# Fitting a nanobody to a tail fiber assembly protein

The site on this Enterobacterales tail fiber assembly protein poses a mixed chemical problem. A phenylalanine, a proline and two alanines offer a greasy, helical surface, but aspartates and asparagines lie close by. A binder must cover the nonpolar atoms while leaving the polar ones with water or a partner.

Target sequence: MIKINAEKHRQFLAGQVRKQRDERLSSSDGKMATDSPFDKAAWSTYRQNLRNITEQEGFPEKIIWPIEPR

Starting nanobody: QVQLQESGGGLVQAGGSLRLSCAASGRTDSLDIMGWFRKAPGKEREFVAAISWSVDRIYYADSVKGRFAFSRDNAKNTVYLQMNSLKPEDTAVYYCVALEIYRTGKGLYGTKLYWGQGTQVTVSS

All structures and binding outcomes here are computed, not measured. Numbering runs sequentially along each chain rather than following an antibody scheme.

Initially, binder residues I33, F37, F47, A50, V97, L99 and L113 surround target F38, while the CDR3 loop extends to target N49 and I64. Each mutant alters the template, meaning the best binder so far.

## Mutant 1

The mutations are I to H at position 101, which grazes target T45, and Y to T at position 109, whose backbone hydrogen-bonds to target N49. The predicted complex is about as tight as the template's, so neither is kept. Both contacts persist, plausibly because a backbone bond needs no particular side chain.

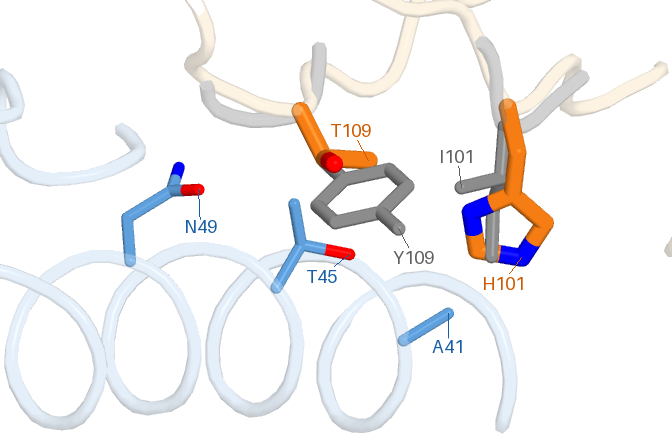
Y109 to T and I101 to H near target A41, T45 and N49, with old side chains gray, new ones orange and target residues blue. These views use one predicted model apiece and draw its polar contacts as dashes; only those that persist from model to model count as bonds in the text.

## Mutant 2

When G to D at position 35 (grazing target F38) and L to W at position 108 (against target N49 and I64) are applied, predicted binding weakens. No reliable pose emerges; charge beside the phenylalanine or tryptophan's bulk could be responsible.

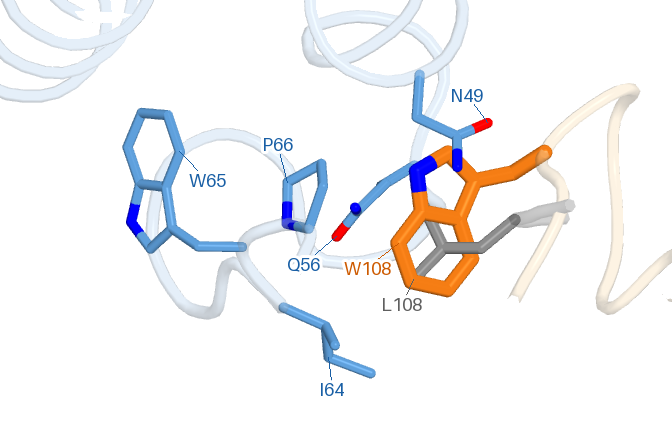
L108 to W near target N49, Q56 and I64.

## Mutant 3

T to V at position 111, resting on target T45, accompanies K to R at position 112, which has no lasting contact. Predicted affinity rises, and this becomes the template. V111 still meets target T45, and R112 stays unengaged. Replacing a hydroxyl with a methyl may make burial cheaper, though neither mutation is tested alone.

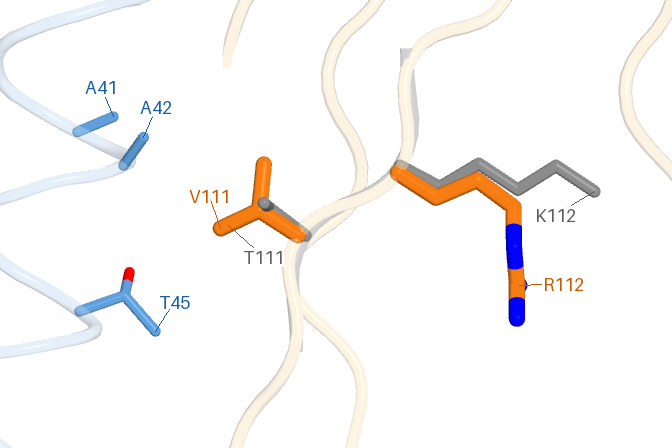
T111 to V and K112 to R near target A41, A42 and T45.

## Mutant 4

L to T at position 99 (touching target F38 and A41) and L to F at position 108 (touching target N49 and I64) leave the modelled hold looser. F108 reaches target N52, I53 and Q56, but target A41 and I64 lose their packing, which may outweigh the gains.

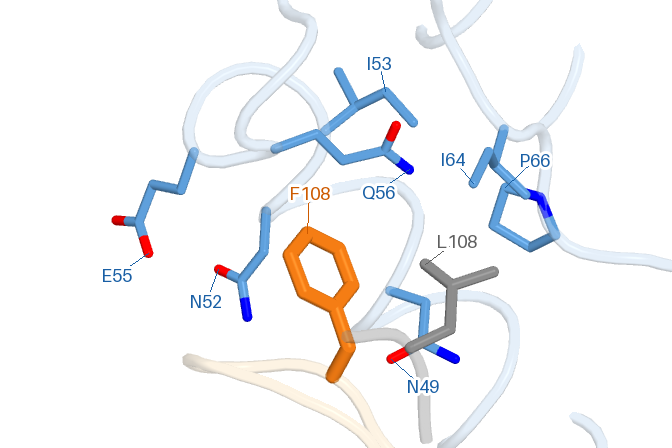
L108 to F near target N49, N52, I53 and Q56.

## Mutant 5

L to F at position 108 now joins Y to D at position 109; both old residues engage target N49. This variant is predicted to bind less strongly. Both positions keep their partners, so the contacts do not explain the loss.

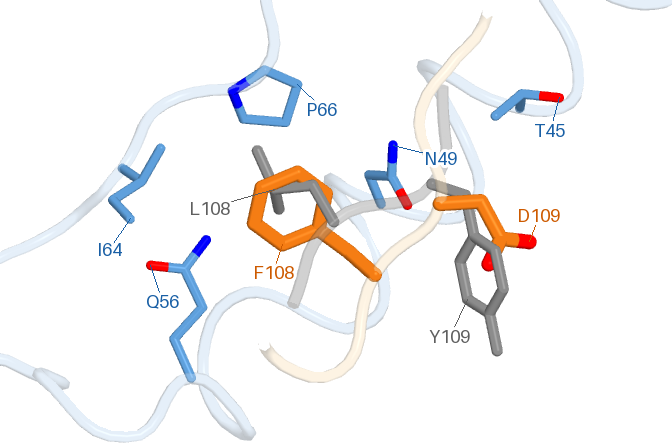
L108 to F and Y109 to D near target N49 and I64.

## Mutant 6

For L to T at position 108 (on target N49 and I64) with L to R at position 113 (on target F38), we'd expect stronger binding. This becomes the template.

R113 forms a salt bridge with target D39. T108 only brushes target N49, but the binder's G107 backbone gains a hydrogen bond to target N52. These polar links may outweigh lost packing on target I64 and the approach of binder D62 to the similarly charged target D35.

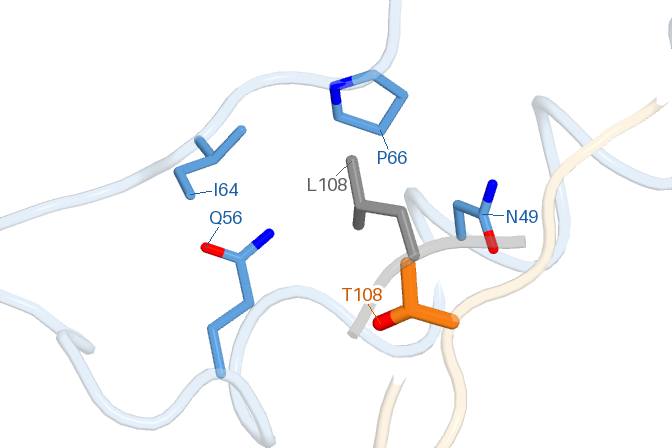
L108 to T near target N49, Q56 and I64.

## Mutant 7

I to L at position 33, against target P37 and F38, comes with G to M at position 35, bordering that phenylalanine. The predicted complex is far looser. It has no dependable pose, perhaps because methionine fills space the target's ring needs.

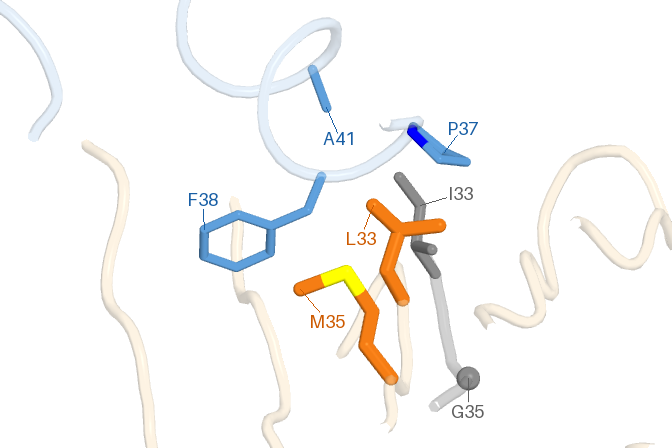
I33 to L and G35 to M near target P37 and F38.

## Mutant 8

When G to F at position 35 (beside target F38) and L to P at position 99 (on target F38 and A41) are applied, binding is expected to weaken sharply. The pose is uncertain. Phenylalanine may crowd the pocket, while proline may distort CDR3.

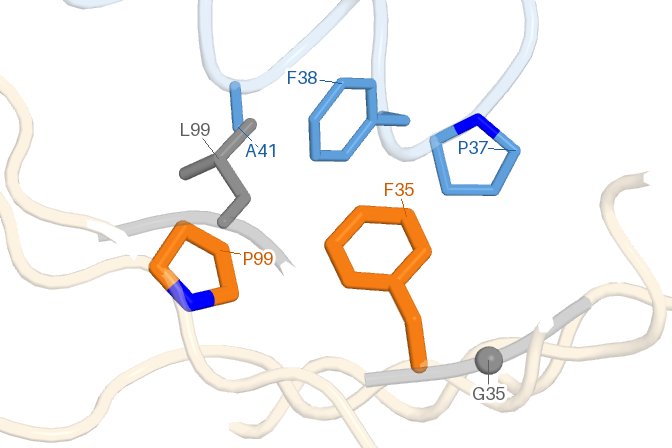
G35 to F and L99 to P near target F38 and A41.

## Mutant 9

K to Y at position 106, skimming target E55, accompanies R to F at position 113, paired with target D39. Predicted affinity falls. Y106 finds no steady partner and F113 leans on target F38, suggesting that packing here cannot replace the salt bridge.

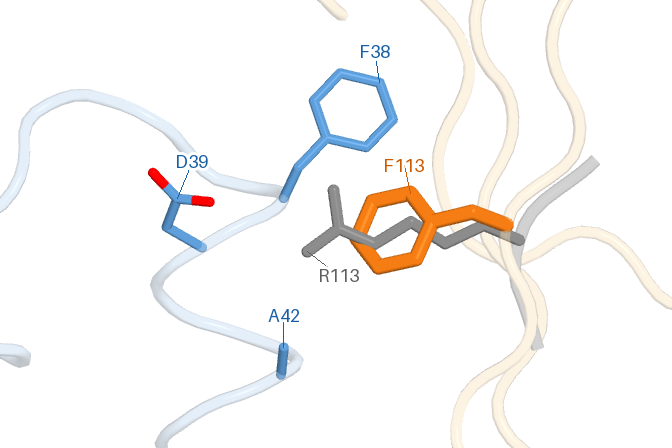
R113 to F near target F38, D39 and A42.

## Mutant 10

Y to A at position 59 (on target P37) and L to F at position 99 (on target F38 and A41) loosen the computed hold. A59 still touches target P37, but F99 misses target A41, and binder R113 loses its salt bridge. The larger ring may disturb how the helix sits.

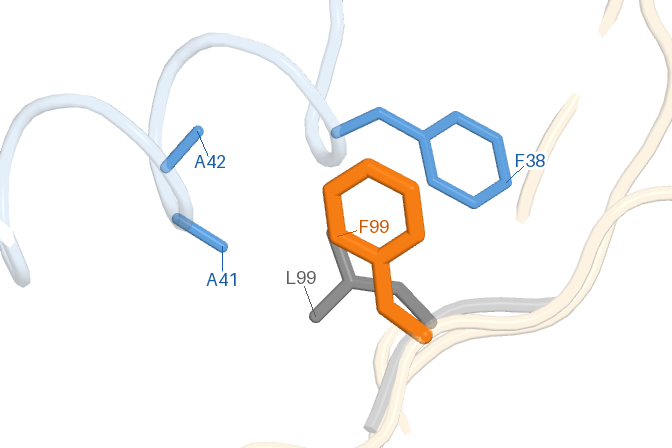
L99 to F near target F38, A41 and A42.

## Mutant 11

A to T at position 50 and V to M at position 97 enlarge two residues touching target F38. The variant is predicted to bind much less strongly. No convincing pose results, consistent with an overfilled pocket.

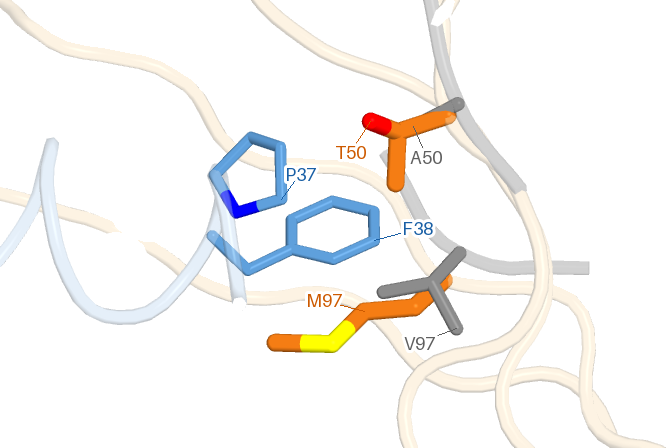
A50 to T and V97 to M near target P37 and F38.

## Mutant 12

For Y to Q at position 109 (contacting target Q48 and N49) with V to M at position 111 (on target A42 and T45), we'd expect far weaker binding. Q109 keeps the backbone bond but loses target Q48. M111 keeps its partners, yet binder L99 leaves target A41 and the salt bridge breaks, so the longer side chain may displace its neighbors.

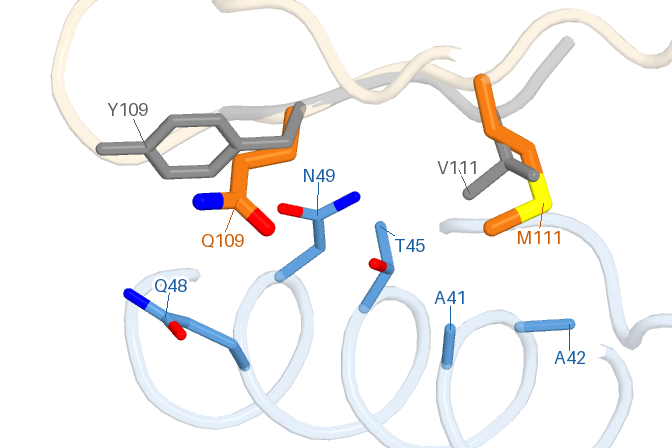
V111 to M and Y109 to Q near target A42, T45, Q48 and N49.

## Mutant 13

With L to D at position 99 (on target F38 and A41) and V to H at position 111 (on target A42 and T45), the modelled complex is far looser. Packing on target A41 and T45 disappears, and binder R113 trades its salt bridge for packing and a backbone hydrogen bond at target F38. Polar replacements probably suit this greasy patch poorly.

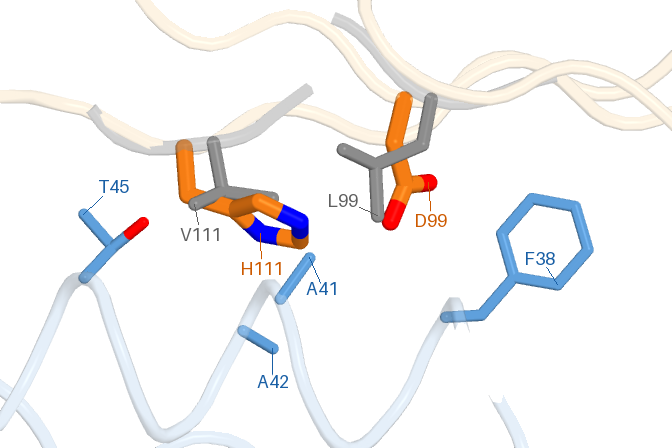
V111 to H and L99 to D near target F38, A41, A42 and T45.

## Mutant 14

When L to A at position 99 (touching target F38 and A41) and Y to V at position 109 (touching target Q48 and N49) are applied, predicted binding weakens greatly. No pose is trustworthy, but both smaller side chains may leave gaps along the helix.

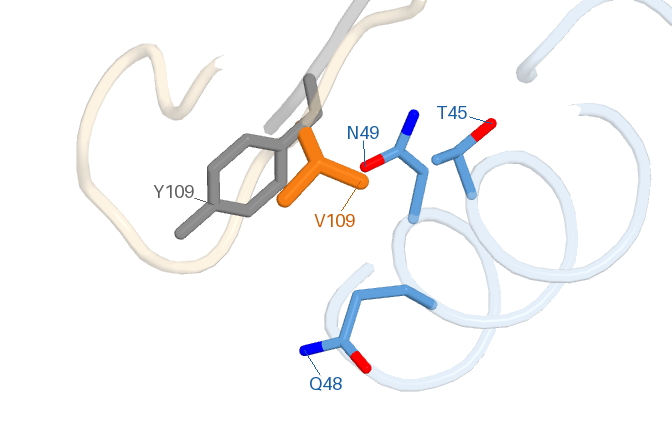
Y109 to V near target T45, Q48 and N49.

## Mutant 15

S to L at position 52, which lacks a steady partner, accompanies T to R at position 108, which brushes target N49. Predicted affinity goes up, making this the template. Binder L52 now covers target P37, and R108 lies against target Q56. Either added contact could explain the gain.

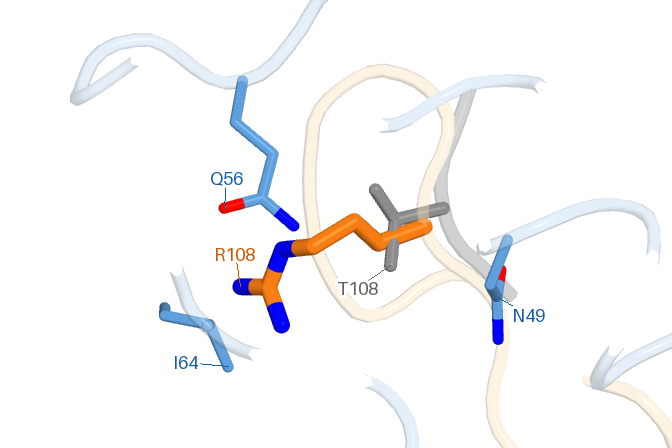
T108 to R near target N49, Q56 and I64.

## Mutant 16

A to G at position 50 (against target F38) and I to A at position 101 (grazing target A41 and T45) leave the predicted hold far looser. The binder cannot be placed reliably. Removing nonpolar atoms may open a cavity beside the ring or reduce support for CDR3.

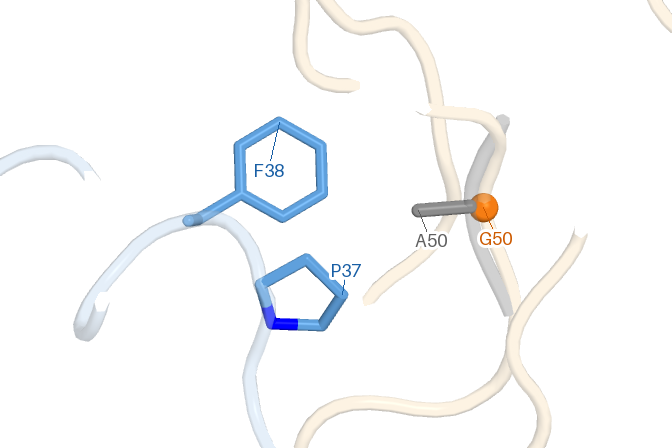
A50 to G, overlaid on the template's pose, near target P37 and F38.

## Mutant 17

R to L at position 108 (on target Q56) and R to L at position 113 (paired with target D39) restore two starting residues. This variant is expected to bind less strongly. L108 regains target N49 and I64, but L113 only skims target F38. Losing the salt bridge and binder G107's hydrogen bond is the likely cost.

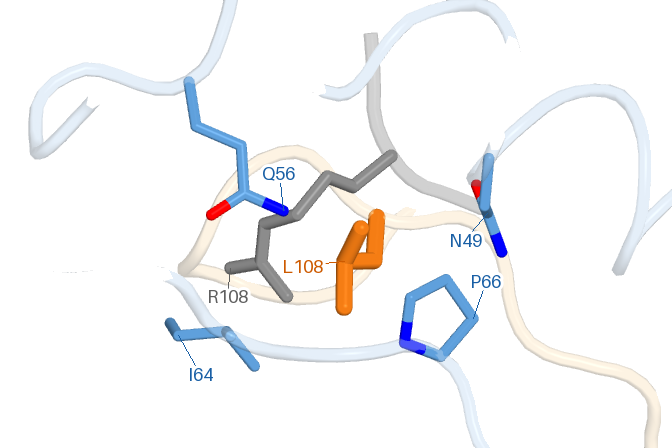
R108 to L near target N49, Q56 and I64.

## Mutant 18

For R to G at position 108 (on target Q56) with R to K at position 112 (without lasting contact), we'd expect much weaker binding. G108 scarcely reaches target N49, K112 stays unengaged, and binder G107 loses its bond to target N52. Consecutive glycines may make the loop too flexible, though position 112 could matter indirectly.

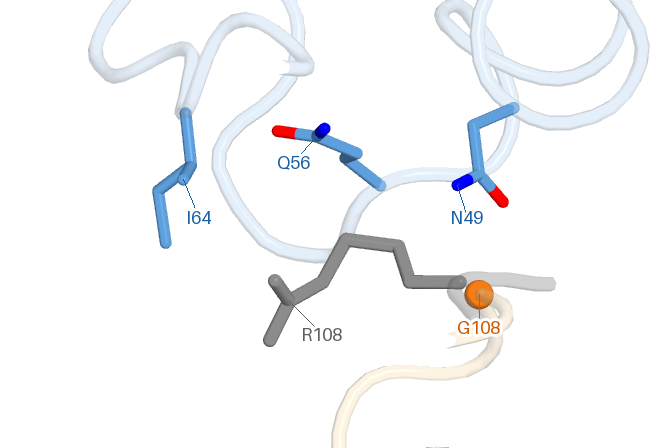
R108 to G near target N49, Q56 and I64.

## Mutant 19

With G to L at position 35 (grazing target F38) and V to M at position 97 (pressed against it), the predicted complex is far looser. No clear pose emerges, again suggesting too little room for the ring.

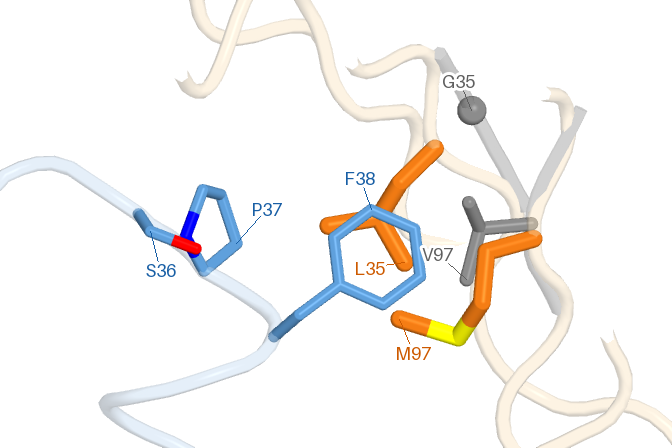
V97 to M and G35 to L, overlaid on the template's pose, near target P37 and F38.

## What this target wants from a binder

The best design is mutant 15: QVQLQESGGGLVQAGGSLRLSCAASGRTDSLDIMGWFRKAPGKEREFVAAILWSVDRIYYADSVKGRFAFSRDNAKNTVYLQMNSLKPEDTAVYYCVALEIYRTGKGRYGVRRYWGQGTQVTVSS

It carries S to L at position 52, L to R at 108, T to V at 111, K to R at 112 and L to R at 113. Its predicted binding is far better than the starting nanobody's, with moderate confidence in the modelled interface.

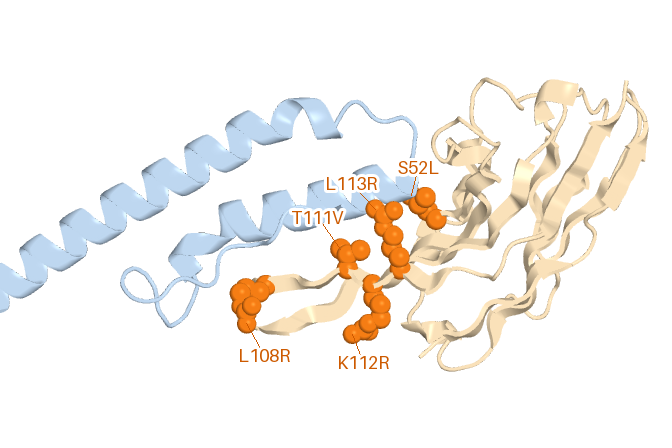
The final complex, with target pale blue, binder pale orange and side chains that differ from the start as orange spheres.

The predictions favor a snug nonpolar pocket for target F38, built from binder I33, F37, F47, A50, V97 and L99, with glycine at 35 leaving room. Binder L52 and Y59 cover target P37, while compact V111 fits against target A42 and T45.

Around that core, they favor arginine at binder position 113 to pair with target D39, and a long, polar side chain at 108 to reach target Q56. The backbones of binder G107 and Y109 supply hydrogen bonds to target N52 and N49.

They disfavor enlarging binder positions 35 or 97, resizing A50, replacing L99, adding bulk at 111, or placing an aromatic residue or glycine at 108. Because the mutations come in pairs, each single-position preference remains an inference.